# Minibinder variants against a putative bacterial pterin-4-alpha-carbinolamine dehydratase

Target, putative pterin-4-alpha-carbinolamine dehydratase: MDLLPDNEIESRLADADGWKREGDAIVKTFKNDDFVGSVRFVDALVEPAEDMGHHPDLELSWDEVTVSITNHAAGGLTEADFELAKRIDQLAARS

Starting binder: SRRRRDAAARRARERILREIRRAPVSERVLRQMREIFAFFLAYLASNDPNARPRFKIRFASREYRRAILKMLRLVAEAVEEIRRVEEED

Modelled complex:
């Protein structure tokens, strides 16, 4: 629940392939085959988000889902944001 | 054929509109469902393969997520049906 300092954020981003910091959030765009694939990806995100009680913001296009993660209650990035990002990466890799 | 595509598109529009009309959801959820429907209409109208309409989803509650996911699945099924008809030609 505690905000991470900037040096910790930078360290974690170095290990989080394709994730970028945008203000108080980390953001990554996931490419899918088509809109059906994008919807399946979004549907699959429900379980890890529910498990952690931490939900991302999403922007959908036909073959892309952009995932944005922040802790609104804390006002920035916490451990949970990076844990959710890791779970989302693992989910995308299994597809 | 274009005629088969138009029939599939018309059927899909009717199914999606029926879901929007009968959904027992708040006005906020209805607005997002209409935004997703507008996205589908842009798909139907697009002849530009680089045109990429987009929309945002906020998962505020479990009930909200359920309604939006159902809407997304209806649109995905419609897109799949239309593509299948186009490929048969």

All structures and binding outcomes here are computed predictions, not experimental measurements.

## 1. Binder positions 52, 55 and 62

Computationally, the binder carrying arginine 52 to leucine, phenylalanine 55 to tyrosine and arginine 62 to glutamate binds about as well as the reference (the best design so far, here the starting binder). Leu52 removes a positive charge near target Lys31, while Glu62 gives up a salt bridge to target Glu50. Tyr55 keeps the backbone hydrogen bond to target Leu60 but loses packing against it and Phe35. Gains and losses may cancel, and the swaps are not kept.

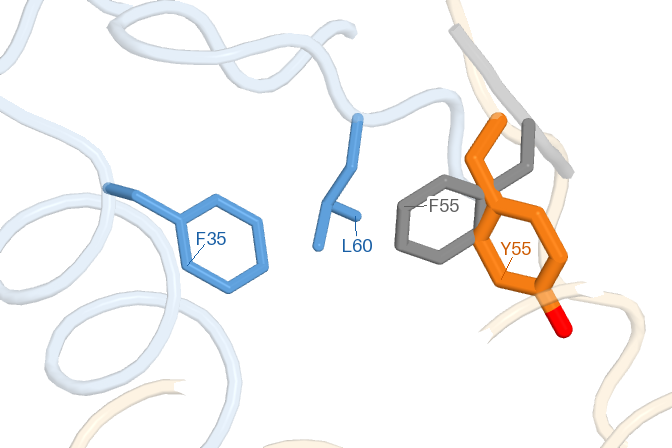
Phenylalanine 55 to tyrosine beside target Phe35 and Leu60, with the old side chain gray, the new one orange and target residues blue. The close-ups each come from a single predicted structure, whose polar contacts are dashed; the text goes by what most predictions agree on, which may be fewer bonds.

## 2. Binder positions 43, 52 and 76

With tyrosine 43 to isoleucine, arginine 52 to asparagine and alanine 76 to leucine, predicted binding deteriorates sharply. Ile43 still rests on target Trp62, and Asn52 adds hydrogen bonds to target Ser61 and the Trp62 backbone. Ala76 meets target Val36 and Val39, whereas Leu76 reaches only Val36. Leucine may be too bulky for this face of the binder's helix.

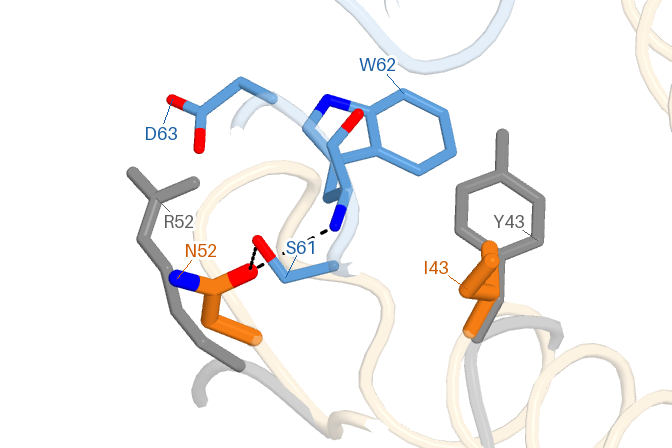
Arginine 52 to asparagine and tyrosine 43 to isoleucine, with target Ser61, Trp62 and Asp63.

## 3. Binder positions 69 and 73

Under leucine 69 to tyrosine and arginine 73 to lysine, modelled binding is impaired. Tyr69 keeps the contact with target Val46, but Lys73 lies against target Asp43 without arginine's salt bridge. Binder Leu72 and Ala76 lose target Val39 and Val36, respectively. A new bridge from binder Glu80 to target Arg40 apparently does not compensate.

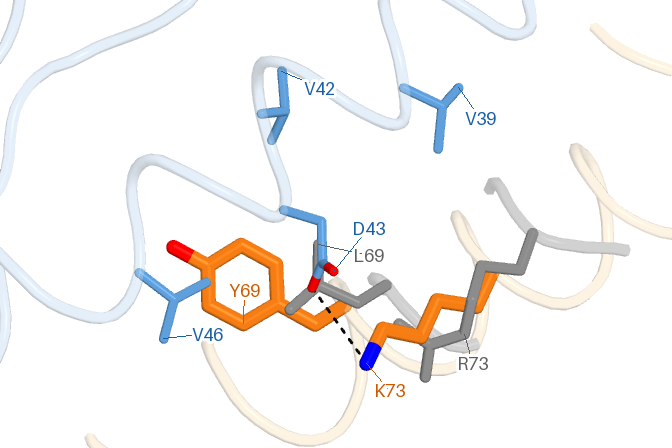
Leucine 69 to tyrosine and arginine 73 to lysine, with target Val39, Val42, Asp43 and Val46.

## 4. Binder positions 73 and 76

Predicted affinity for arginine 73 to proline with alanine 76 to valine is severely compromised. Val76 retains alanine's contacts with target Val36 and Val39, but Pro73 loses the bridge to target Asp43. Proline also lacks the backbone hydrogen a helix needs, so it may distort this segment.

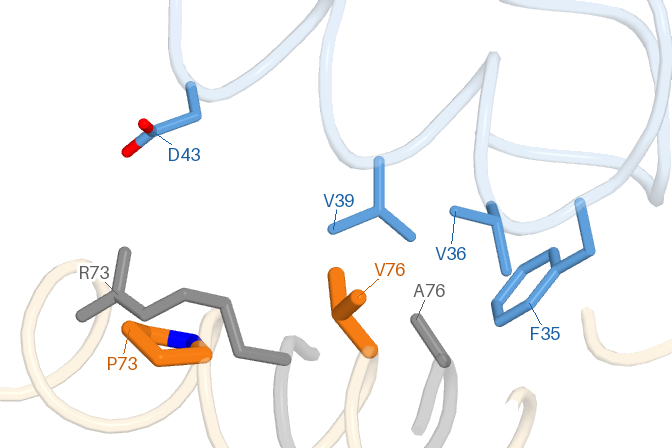
Alanine 76 to valine and arginine 73 to proline, with target Phe35, Val36, Val39 and Asp43.

## 5. Binder positions 53, 57 and 80

Prediction places proline 53 to leucine, isoleucine 57 to phenylalanine and glutamate 80 to methionine below the reference. Phe57 spreads across target Val42, Leu45, Val46, Pro56 and Leu58, but loses isoleucine's backbone hydrogen bond to Leu58. The backbone bond to target Leu60 passes from binder Phe55 to Leu53, suggesting that the strand pairing has shifted. Met80 touches target Val36, as glutamate does.

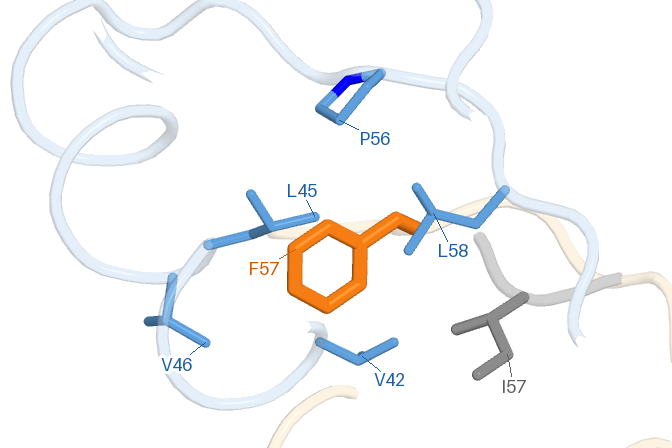
Isoleucine 57 to phenylalanine, the old binder overlaid on the new pose, with target Val42, Leu45, Val46, Pro56 and Leu58.

## 6. Binder positions 39 and 72

With phenylalanine 39 to tryptophan and leucine 72 to arginine, the predicted grip on the target loosens greatly. The variant cannot be placed reliably, so its contacts are unknown. In the reference, Phe39 lies against target Phe35, Ser61 and Trp62, and Leu72 against target Val39 and Leu60. A larger ring and a buried charge could each disrupt this largely nonpolar patch.

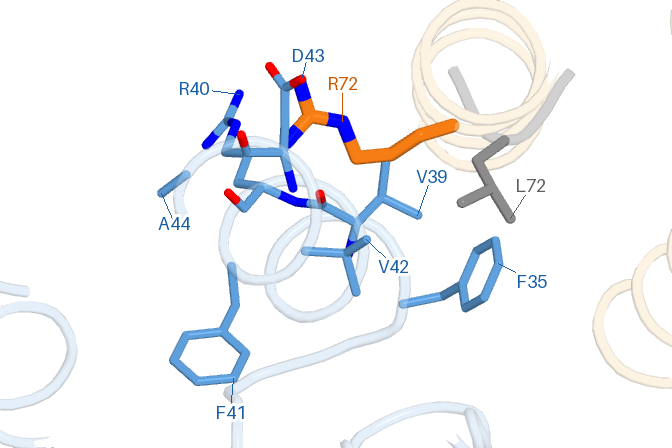
Leucine 72 to arginine, overlaid on the reference pose, with target Phe35 and Val39 through Ala44.

## 7. Binder positions 55 and 80

Computationally, the binder carrying phenylalanine 55 to tyrosine and glutamate 80 to methionine binds less well than the reference. Tyr55 holds on to target Leu60 but loses Phe35, and binder Arg54 leaves target Ser61. Met80 keeps the contact with target Val36. Tyr55 also appears in the neutral variant 1, so the cause is unclear.

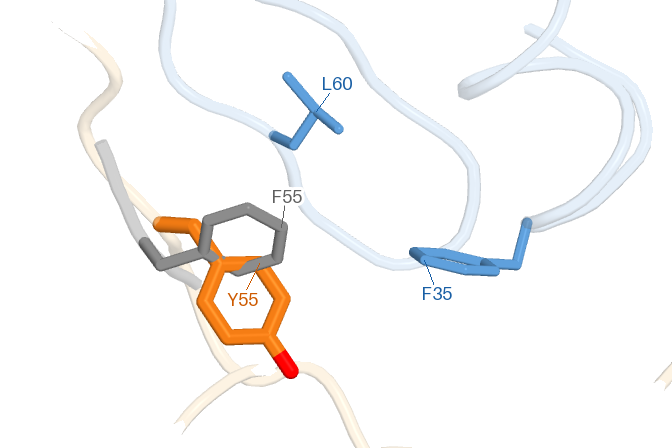
Phenylalanine 55 to tyrosine, with target Phe35 and Leu60.

## 8. Binder positions 72 and 76

For leucine 72 to lysine with alanine 76 to glycine, predicted binding deteriorates steeply, and no dependable binding arrangement emerges. Lysine would bring a charge to target Val39 and Leu60. Glycine removes the methyl group that meets target Val36 and Val39, and also tends to destabilize helices.

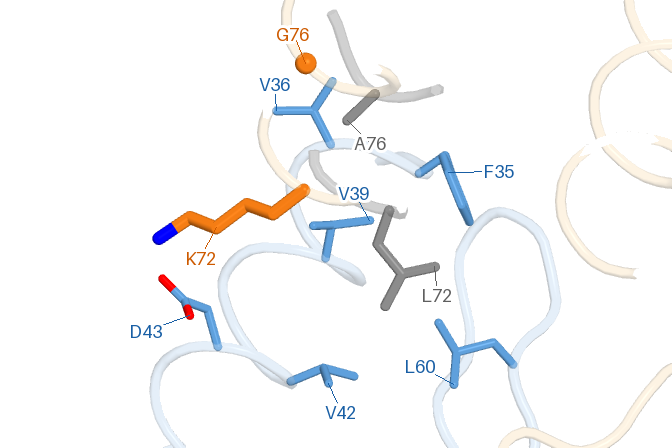
Leucine 72 to lysine and alanine 76 to glycine, overlaid on the reference pose, with target Phe35, Val36, Val39, Val42, Asp43 and Leu60.

## 9. Binder positions 57 and 72

Under isoleucine 57 to glutamate and leucine 72 to isoleucine, modelled binding is badly impaired, and the binder's placement is uncertain. Both original side chains lie against target Leu60. Glutamate would put a charge on that nonpolar surface, while isoleucine branches closer to the backbone than leucine and may fit differently.

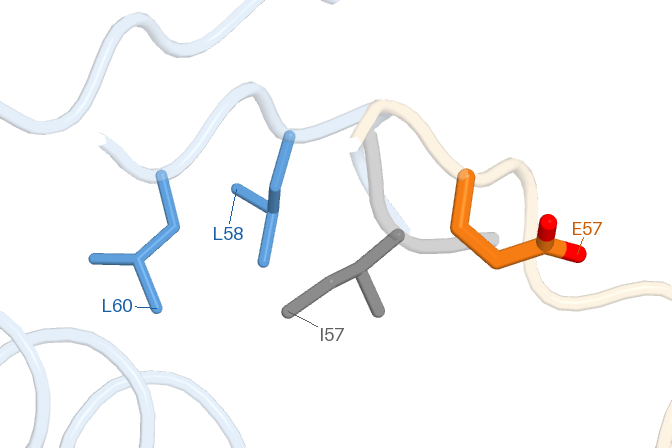
Isoleucine 57 to glutamate, with target Leu58 and Leu60.

## 10. Binder positions 59, 69 and 72

Expected affinity for phenylalanine 59 to tryptophan, leucine 69 to phenylalanine and leucine 72 to alanine is heavily compromised. In the binder's loop, Trp59 keeps target Leu58 and trades Val42 for Val46, Ala49, His55 and Pro56. Phe69 adds target Val42, but Ala72 keeps only Val39 and loses Leu60. Wider aromatic contact apparently cannot offset a gap at position 72, though the rings may carry their own cost.

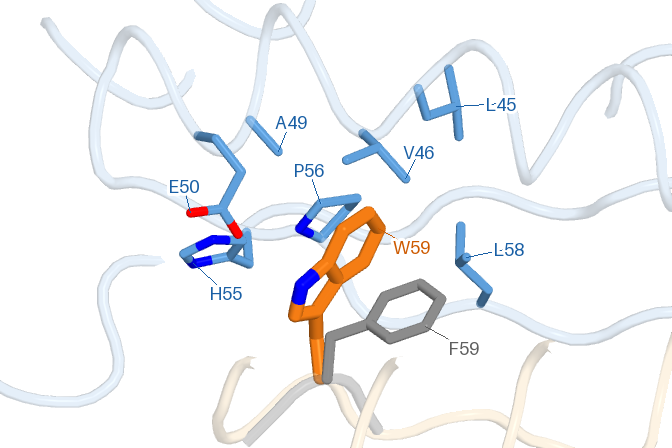
Phenylalanine 59 to tryptophan, with target Leu45, Val46, Ala49, Glu50, His55, Pro56 and Leu58.

## 11. Binder positions 53, 55 and 72

Prediction places proline 53 to threonine, phenylalanine 55 to leucine and leucine 72 to phenylalanine far below the reference. Thr53, like proline, only grazes the target. Leu55 keeps its backbone bond to target Leu60 but loses packing there and on Phe35. Phe72 retains target Val39 and Leu60 and adds Val42, so the contacts do not readily explain so large a drop.

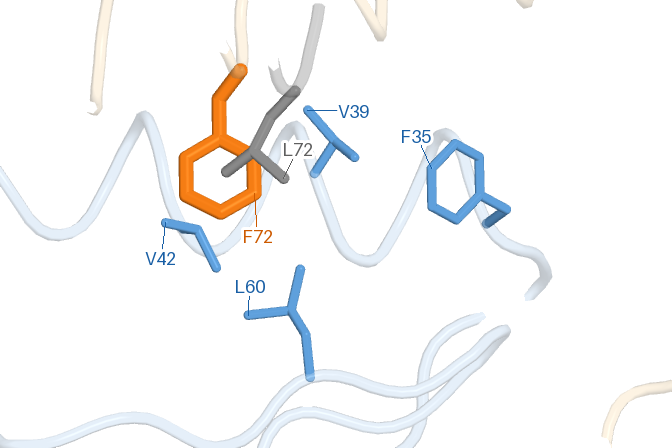
Leucine 72 to phenylalanine, with target Phe35, Val39, Val42 and Leu60.

## 12. Binder positions 39, 57 and 58

With phenylalanine 39 to leucine, isoleucine 57 to leucine and arginine 58 to glutamate, the predicted grip tightens. Leu57 preserves the backbone bond to target Leu58 and extends its packing from Leu60 to Val42 and Leu58. Nearby, binder Phe59 gains target Ala49 and Pro56, and binder Ala60 gains target His55. Leu39 keeps only target Trp62, and Glu58 loses a faint contact with target Asp57.

Better seating of the strand and loop is a plausible reason, although no swap is tested alone. All three are carried forward in the new reference.

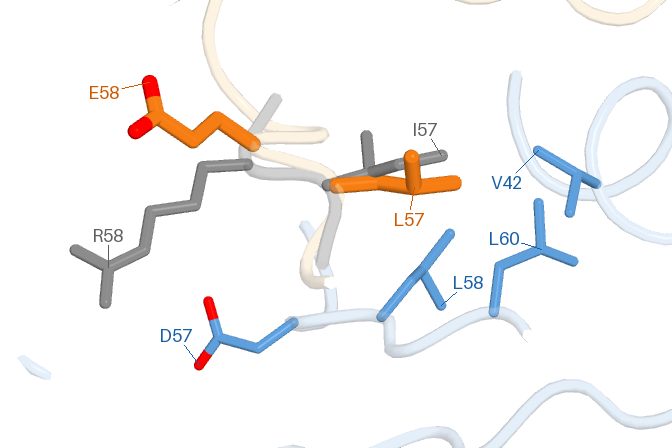
Isoleucine 57 to leucine and arginine 58 to glutamate, with target Val42, Asp57, Leu58 and Leu60.

## 13. Binder positions 54, 59 and 60

Computationally, the binder carrying arginine 54 to tyrosine, phenylalanine 59 to proline and alanine 60 to aspartate binds far less well than the new reference. Tyr54 lies on target Glu59 and Ser61 but loses arginine's salt bridge to Glu64 and hydrogen bond to Thr66. Pro59 only skims the target, where phenylalanine fills the pocket of Leu45, Val46, Ala49, Pro56 and Leu58. Asp60 loses target His55. Polar and nonpolar anchors go together, which probably explains the decline.

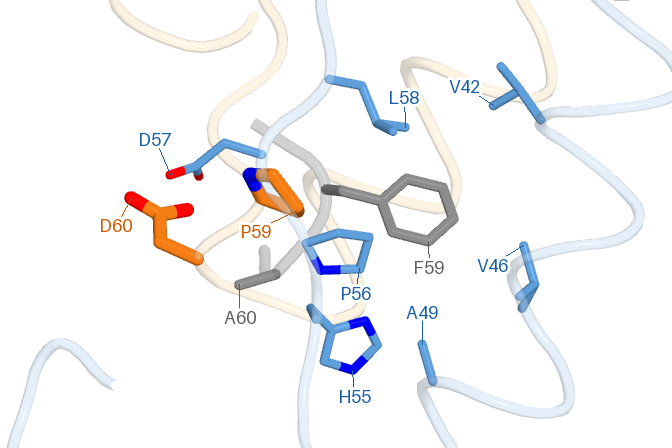
Phenylalanine 59 to proline and alanine 60 to aspartate, with target Val42, Val46, Ala49 and His55 through Leu58.

## 14. Binder positions 49, 50 and 55

For proline 49 to glutamate, asparagine 50 to glutamate and phenylalanine 55 to tyrosine, predicted binding deteriorates. Pro49 rests on target Trp62, and Asn50 hydrogen bonds to target Asp63 and the Trp62 backbone. Neither glutamate makes a lasting contact, perhaps because Asp63 repels them. Tyr55 retains only its backbone bond to target Leu60.

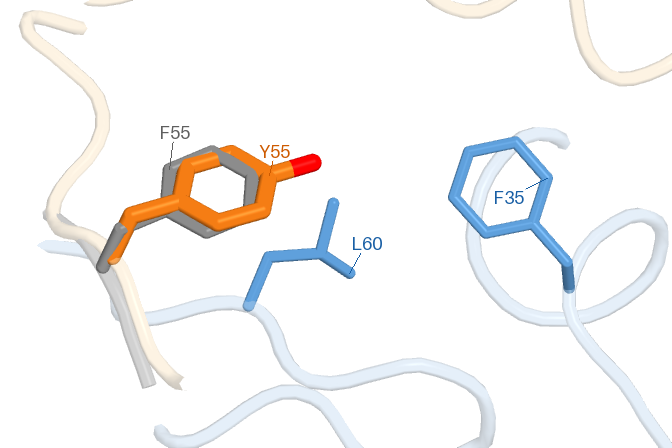
Phenylalanine 55 to tyrosine, with target Phe35 and Leu60.

## 15. Binder positions 59 and 83

Under phenylalanine 59 to leucine and arginine 83 to glutamine, modelled binding is roughly preserved. Leu59 keeps target Pro56 and Leu58 and adds His55, while losing Leu45, Val46 and Ala49. Gln83 gives up the salt bridge to target Asp34. This suggests that a smaller hydrophobic side chain suffices at 59 and that the bridge is dispensable. The reference stays unchanged.

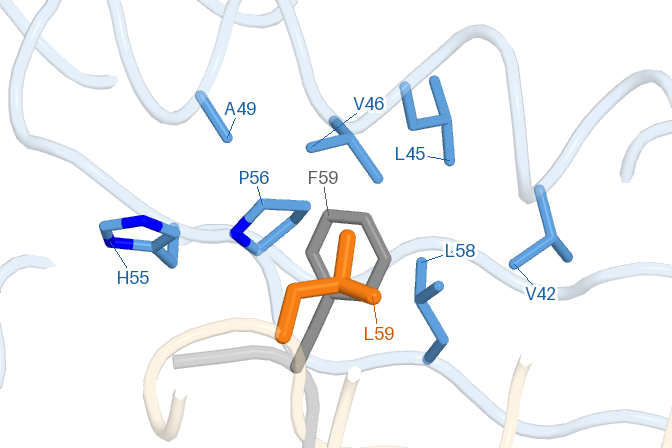
Phenylalanine 59 to leucine, with target Val42, Leu45, Val46, Ala49, His55, Pro56 and Leu58.

## 16. Binder positions 43 and 62

Predicted affinity for tyrosine 43 to valine with arginine 62 to histidine is compromised. Val43 no longer reaches target Trp62, and His62 loses the bridge to target Glu50. Binder Phe40 and Pro53 take over from Leu39 against Trp62, while binder Leu72 loses target Phe35 and Leu60. Variant 1 loses the same bridge without net cost, so the rearranged packing is the likelier cause.

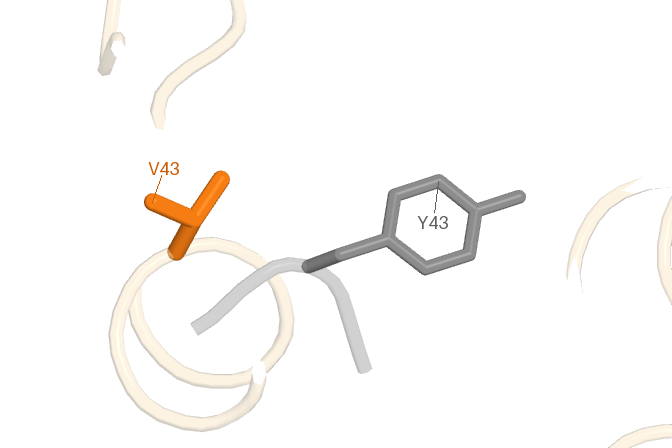
Tyrosine 43 to valine, the old binder overlaid on the new pose, with no target residue near enough to draw.

## 17. Binder positions 54 and 59

Prediction places arginine 54 to tyrosine with phenylalanine 59 to proline far below the reference. Tyr54 touches target Glu59 in place of arginine's bonds to Glu64 and Thr66, and Pro59 leaves the nonpolar pocket for target Asp57. Binder Leu57 and Ala60 lose target Val42 and His55, respectively. This pair therefore produces a large drop even without the Asp60 of variant 13.

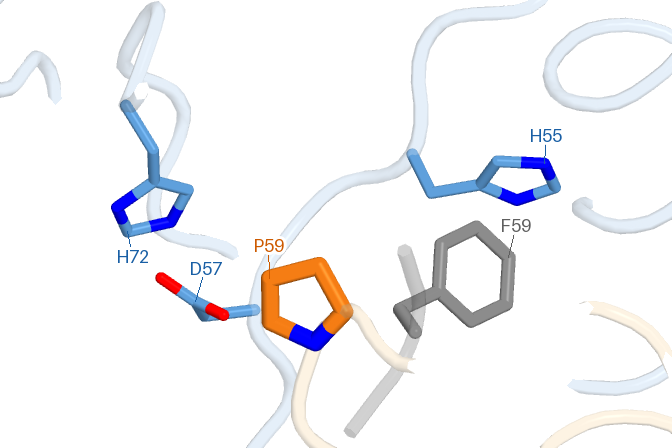
Phenylalanine 59 to proline, the old binder overlaid on the new pose, with target His55, Asp57 and His72.

## 18. Binder positions 50 and 65

With asparagine 50 to isoleucine and arginine 65 to leucine, the predicted grip loosens. Isoleucine's side chain cannot replace asparagine's hydrogen bonds to target Trp62 and Asp63. Leu65 loses both the packing on target Val46 and the salt bridge to Glu50. Both sites appear to suit polar side chains, though their contributions cannot be separated.

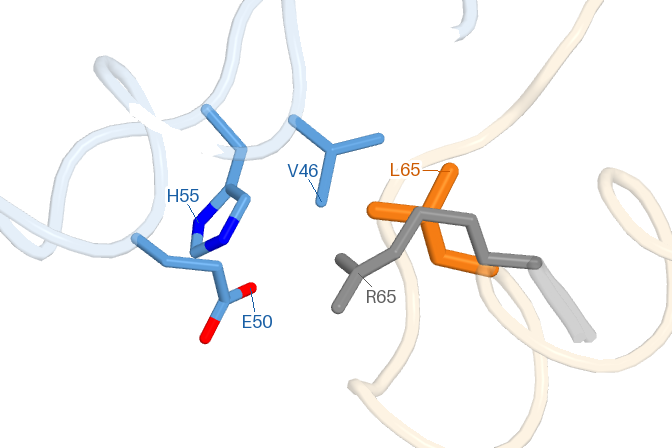
Arginine 65 to leucine, with target Val46, Glu50 and His55.

## 19. Binder positions 51 and 53

Computationally, the binder carrying alanine 51 to leucine and proline 53 to arginine binds better than the reference. Neither original residue holds a consistent contact. Leu51 now reaches from its helix to target Trp62, while Arg53 only brushes target Leu60 and Ser61. Added nonpolar cover on the tryptophan ring may explain the gain, but replacing proline could also help the loop. Both swaps are kept.

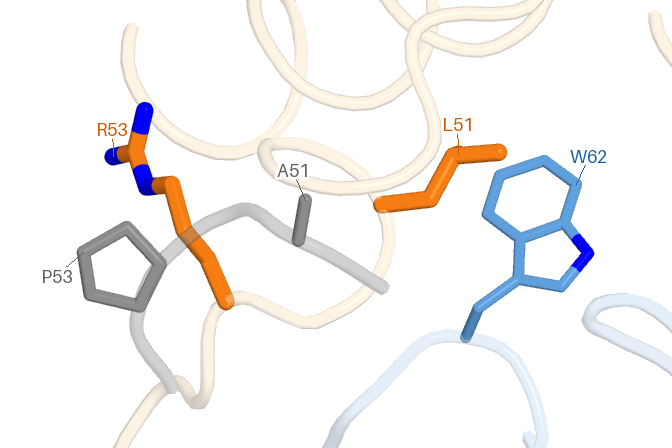
Alanine 51 to leucine and proline 53 to arginine, the old binder overlaid on the new pose, with target Trp62.

## The best design

Variant 19 is the best overall. It carries Leu39, Leu51, Arg53, Leu57 and Glu58, has a confidently modelled interface and is predicted to bind far better than the starting binder.

Final binder: SRRRRDAAARRARERILREIRRAPVSERVLRQMREIFALFLAYLASNDPNLRRRFKLEFASREYRRAILKMLRLVAEAVEEIRRVEEED

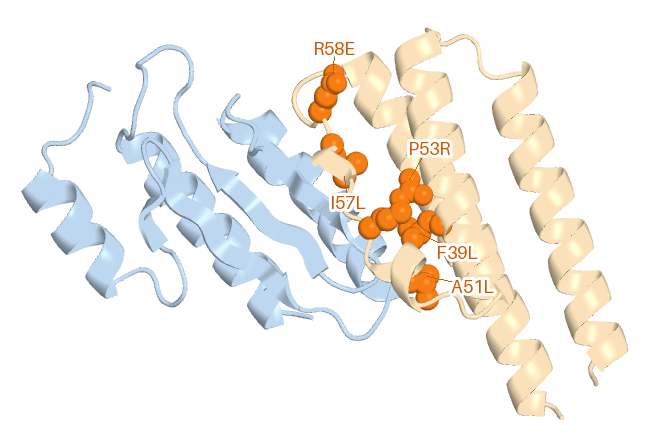
The final complex, with the target pale blue, the binder pale orange and side chains that differ from the start as orange spheres.

## What the target wants from a binder

The predictions favor a binder strand paired with the target's, through backbone bonds from binder Phe55 to target Leu60 and from binder Leu57 to target Leu58. They favor leucine at 57 and a hydrophobic side chain at 59, either phenylalanine or leucine. Target Trp62 suits a nonpolar surround, supplied by binder Leu39, Tyr43, Leu51 and Val79.

Binder Leu72 and Ala76 fit against target Phe35 and Val39. Every variant that alters either is predicted to bind far worse, though always alongside other swaps. Around this core, the predictions favor keeping binder Arg54, Arg65 and Arg73 opposite target Glu64, Glu50 and Asp43, and a polar asparagine at binder position 50. The bridges from binder Arg62 and Arg83 seem less important.

The predictions argue against charges at binder positions 57 and 72, proline at 59 or 73, resizing Ala76, and larger rings that add contacts at the expense of strand pairing.